Minibinder variants against an Erwiniaceae fimbrial protein

The target was a fimbrial protein from Erwiniaceae.

Target sequence: MSNGTITFSADIIRESMSIPVIRRAIESIDPGPSGNIHVDMGAVSESQLSGIGNAVRPVMFEMRFDNYDASKVRVNFEGISSEFISGALESTNPAVAVRLYDAYGNILPINTPREYPLYPGVNVIRFISSLVVTGDKVCAGSLKASASYTLSYA

Starting binder sequence: MLTEKQKVQMLVELAIQYIADRGIDANPYVDEVRRLAKEVLKKYPPLDIEDQIEKIYELYMEWKRKRQ

Nothing was measured in the lab; all structures and effects on binding were computed predictions.

1. D21Y replaced binder Asp21, which lay in the first helix against target Arg23. The variant was annotated as affinity-preserving in the prediction, so the starting sequence remained the working design. Tyr21 also rested on Arg23, suggesting that this contact did not need a negative charge.

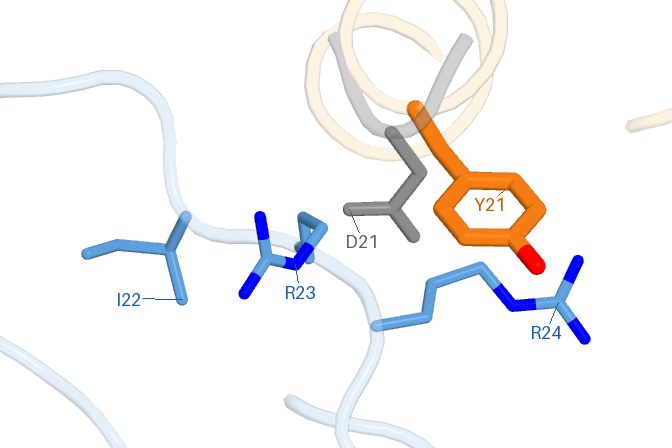
D21Y beside target Ile22, Arg23 and Arg24, with the old side chain gray, the new one orange and target residues blue. Only one of the repeated predictions is pictured each time, with dashes for its possible hydrogen bonds; the discussion ignores those that don't recur across predictions.

2. D21E+D25E+N27H+I49M changed binder residues touching target Arg23, Val21 and the Ile19 backbone, respectively, plus Ile49, which met target Met60, Ile128 and the Ala103–Gly105 loop. By prediction, the variant probably bound as strongly as the working design, and it was not kept. Glu25 and His27 made no stable contact and Met49 lost Met60, so those contacts seemed dispensable in this combination.

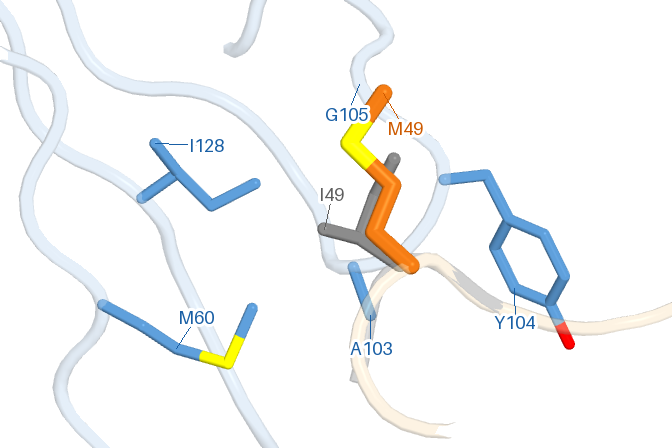
I49M among target Met60, Ala103, Tyr104, Gly105 and Ile128.

3. I49V shortened Ile49 in the binder's third helix, which touched target Met60, Ala103, Tyr104, Gly105 and Ile128 and shared a backbone hydrogen bond with Ala103. The variant was predicted to bind more avidly and became the working design. Val49 kept that bond and its packing against Ala103, Tyr104 and Ile128, but lost Met60 and Gly105. The smaller branched side chain may have fitted more easily where the two backbones met.

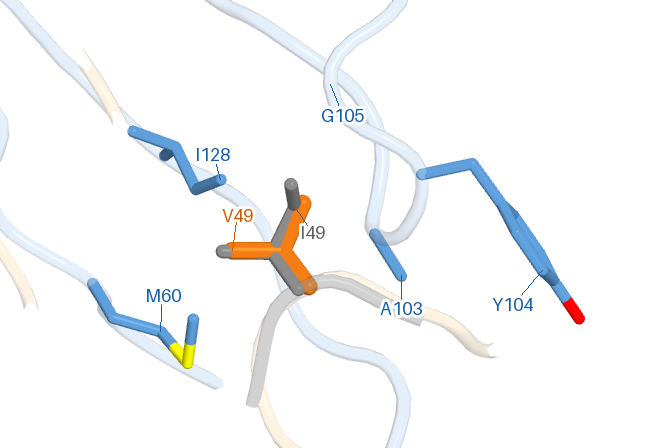
I49V among target Met60, Ala103, Tyr104, Gly105 and Ile128.

4. M10A+N27Y+L47R+E50D altered binder Met10, which lay against target Pro58 and Tyr101, and Glu50, which touched target Met60 and formed a salt bridge with Arg126. In the binder's loops, Asn27 had no stable partner and Leu47 grazed target Tyr104. Basically, the mutations pushed predicted binding sharply downward, and they were dropped. The binder could not be placed reliably. Losing methionine's hydrophobic bulk was a plausible cause, though it was not isolated.

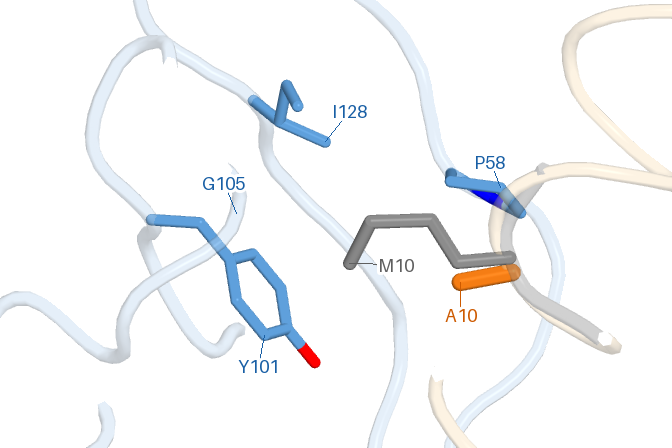
M10A, laid onto the earlier design's pose, near target Pro58, Tyr101 and Ile128.

5. M1N changed the binder's first residue, which only brushed target Ile107. Carrying M1N, the binder formed a stronger modelled interaction than the working design, and the mutation was carried forward. Asn1 touched Ile107 just as lightly, so the contacts did not explain the gain.

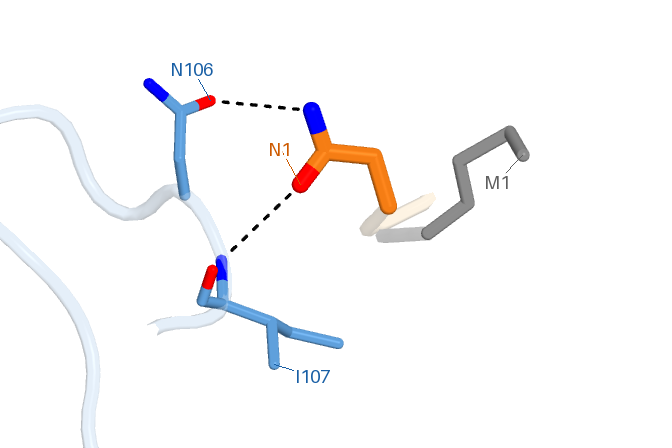
M1N near target Asn106 and Ile107.

6. L47M replaced a binder loop leucine in marginal contact with target Tyr104. The prediction annotated the variant as affinity-preserving, and Leu47 stayed. Met47 also only grazed Tyr104, so this exchange of hydrophobic side chains was probably too peripheral to matter.

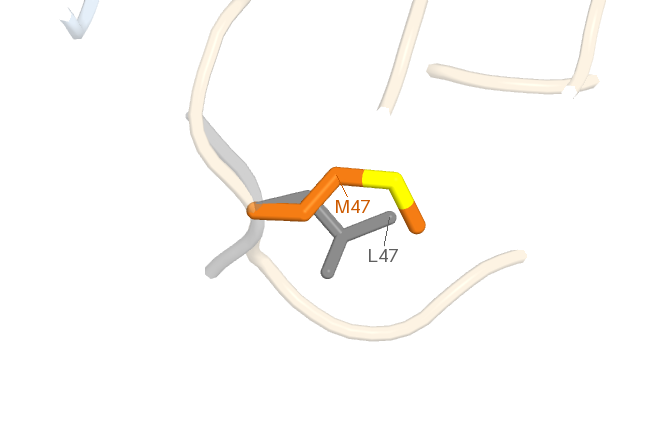
Close-up of L47M in the binder.

7. Q17F+G23F+N27Y+L47I changed binder Gln17, which lightly touched target Arg24 and Arg57, and Leu47, at the fringe of target Tyr104. Binder Gly23 and Asn27 lacked stable contacts. As modelled, the variant probably bound far less strongly than the working design, and it was discarded. No dependable binding arrangement emerged. The added aromatic rings or the loss of a flexible glycine may have disturbed the first helix and following loop.

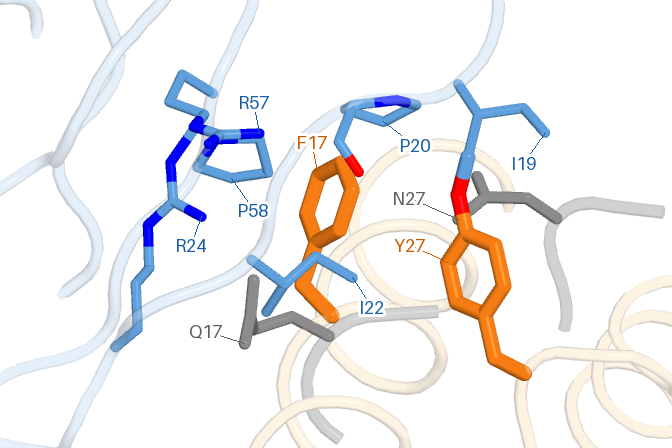
Q17F+N27Y near target Ile19, Ile22, Arg24 and Arg57.

8. K7M removed a lysine in the binder's first helix that hydrogen-bonded to the backbone of target Tyr104. The variant was expected to bind about as well as the working design and was not adopted. Met7 lost the bond but leaned on target Gly105, so packing may have compensated for the polar contact.

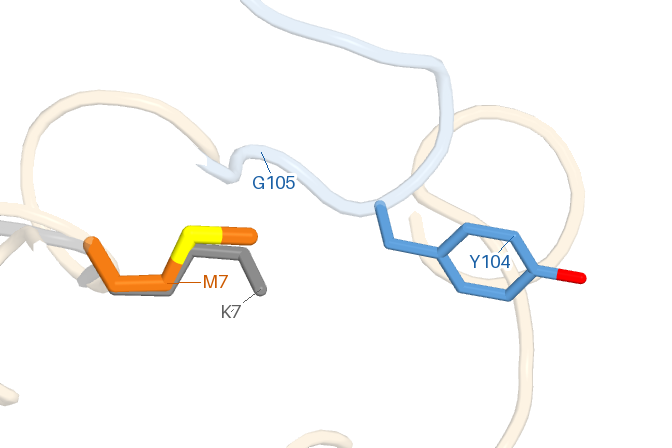
K7M beside target Tyr104 and Gly105.

9. E13D shortened binder Glu13, a first-helix residue that hydrogen-bonded to the target's Arg57 backbone and touched Pro58. Basically, the mutation left computed binding where it was, and Glu13 was retained. Asp13 kept Pro58 but lost the bond, while binder Gln17 gained contact with target Arg23. The bond was apparently either minor or offset.

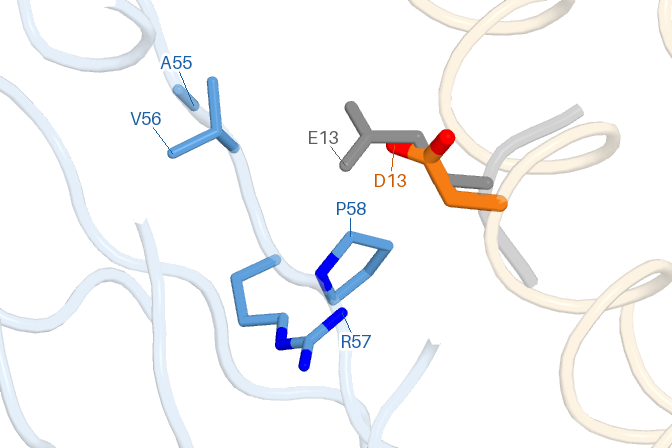
E13D beside target Ala55, Val56, Arg57 and Pro58.

10. L14A trimmed binder Leu14, which extended from the first helix onto target Pro58. Carrying L14A, the binder formed a far weaker predicted interaction than the working design, so Leu14 stayed. The variant had no well-defined position on the target. Because this mutation came alone, it pointed to leucine's hydrophobic bulk as an anchor, though a role in supporting the binder's fold was also possible.

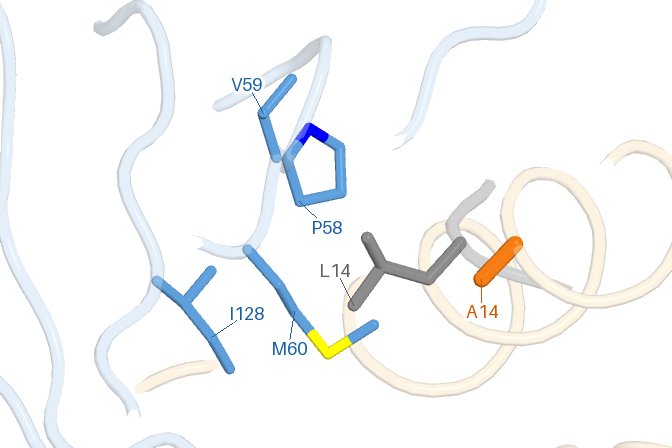
L14A near target Pro58, Val59, Met60 and Ile128.

11. M10L+E13A+A20H+E50D changed binder Met10 (against target Pro58, Tyr101 and Ile128), Glu13 (against target Arg57 and Pro58), Ala20 (without a stable partner) and Glu50 (against target Met60 and Arg126). The variant was annotated as strongly affinity-lowering in the prediction and was set aside. The binder sat differently: its Leu10 left Tyr101 and gained target Val59 and Met60, its Ala13 lost contact, and its Asp50 formed a salt bridge with Arg126 but left Met60. The shift may have reflected a poorer fit, with no single mutation identifiable as the cause.

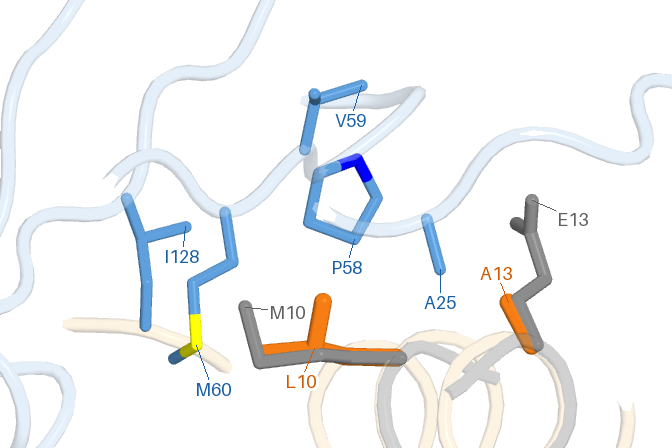
M10L+E13A, with the old binder laid onto the new pose, near target Pro58, Val59, Met60 and Ile128.

12. K7R+P46K+D48P+E50Y changed binder Lys7, bonded to the target's Tyr104 backbone; Pro46, which skimmed Tyr104; Asp48, against target Ala103 and Tyr104; and Glu50, against target Met60 and Arg126. By prediction, the variant probably bound more strongly, and it became the working design. Arg7 hydrogen-bonded to the backbones of target Tyr104 and Gly105, Lys46 remained peripheral, Pro48 rested on Tyr104, and Tyr50 lay against Met60 and Arg126. Binder Leu14 and Val49 regained target Val59 and Met60, respectively. Arginine's extra hydrogen-bond donors, proline's rigidity and tyrosine's broad ring could each have helped, but none was tried alone.

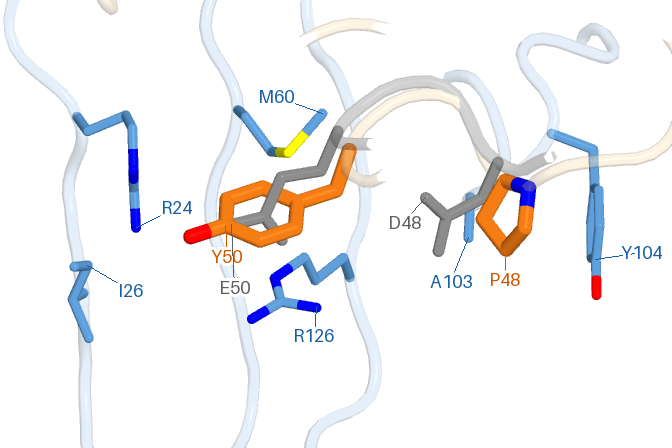
D48P+E50Y near target Met60, Ala103, Tyr104 and Arg126.

13. Y18K replaced a tyrosine in the binder's first helix that had no lasting target contact. The variant was predicted to bind about as avidly as the working design and was not kept. Lys18 found no partner either, which probably explained the tolerance.

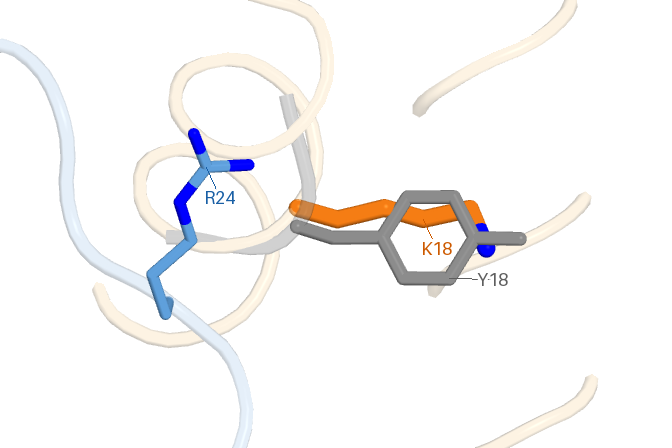
Y18K near target Arg24.

14. M10L+E13R+D21Y+Y50D altered binder Met10 (on target Pro58, Tyr101 and Ile128), Glu13 (on target Arg57 and Pro58), Asp21 (grazing target Ile22 and Arg24) and Tyr50 (on target Met60 and Arg126). Basically, the set pushed predicted binding steeply downward and was dropped. Leu10 lost Ile128, and binder Leu14 and Val49 lost target Val59 and Met60, respectively. Arg13 hydrogen-bonded to the target's Ala55 backbone and Tyr21 to Arg24, while Asp50 formed a salt bridge with Arg126. These polar contacts apparently could not replace the lost hydrophobic packing.

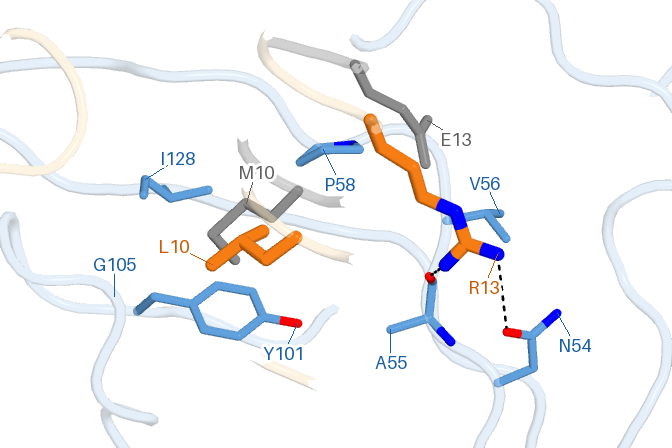
M10L+E13R near target Ala55, Val56, Pro58, Tyr101 and Ile128.

15. V49Y enlarged binder Val49, which sat among target Met60, Ala103, Tyr104 and Ile128. Carrying V49Y, the binder formed a weaker modelled interaction than the working design, so valine stayed. Tyr49 kept the backbone bond to Ala103 and reached target Gly105, but no longer packed against Met60 or Ala103, and binder Arg7 lost its hold on Gly105. The ring was probably too bulky for this site.

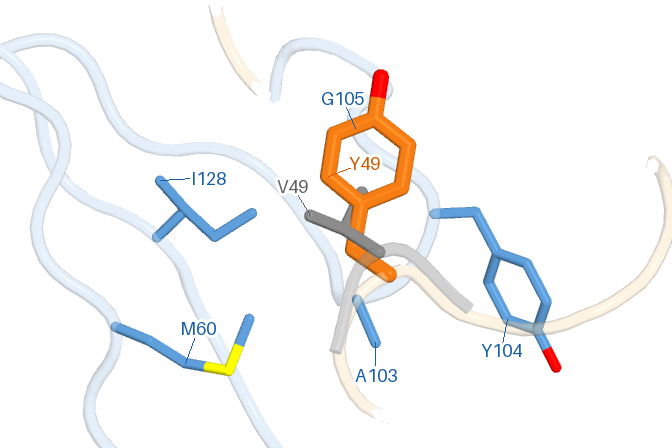
V49Y among target Met60, Ala103, Tyr104, Gly105 and Ile128.

16. V49T swapped a methyl group for a hydroxyl on the same binder valine, between target Met60, Ile128 and the Ala103 loop. The prediction annotated the variant as affinity-preserving, and the working design was unchanged. Thr49 kept Met60, Ile128 and the backbone bond, trading its packing on the loop for hydrogen bonds to the target's Ala103 and Gly105 backbones. Its valine-like shape likely preserved the fit.

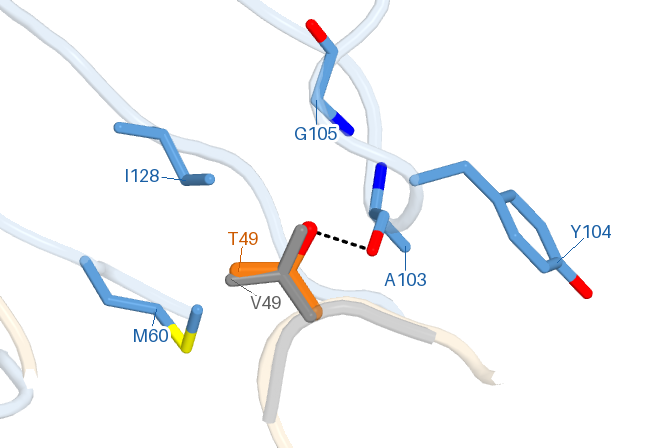
V49T among target Met60, Ala103, Tyr104, Gly105 and Ile128.

The best design overall carried M1N+K7R+P46K+D48P+I49V+E50Y. It was predicted to bind far better than the starting design, with a confidently modelled interface.

Final binder sequence: NLTEKQRVQMLVELAIQYIADRGIDANPYVDEVRRLAKEVLKKYPKLPVYDQIEKIYELYMEWKRKRQ

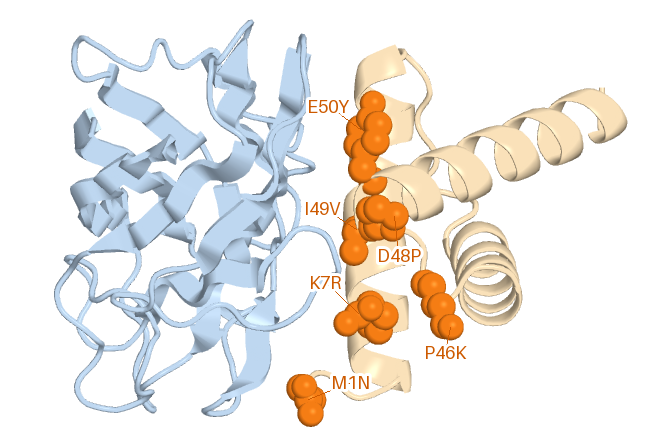
The whole final complex, with the target pale blue, the binder pale orange and side chains that differ from the start as orange spheres.

The predictions favored a hydrophobic center, with binder Met10 and Leu14 covering target Pro58, Val59, Tyr101 and Ile128. At binder position 49 they favored a small branched residue, valine or threonine, with its backbone bonded to target Ala103. Around this center they favored, as a group that also included Lys46, binder Arg7 bonding to the target's Tyr104–Gly105 backbone, Pro48 on target Tyr104, and Tyr50 over target Met60 and Arg126. Binder Asn1 was preferred for unclear reasons, while positions 13, 18, 21 and 47 tolerated the single mutations tried.

The clearest things to avoid were shrinking binder Leu14 to alanine and putting a large ring at position 49. Replacing binder Met10 and placing aspartate at position 50 accompanied large predicted losses, but always together and with other mutations, so their separate effects remained unknown. Adding several aromatics at once across binder positions 17, 23 and 27 was also suspect.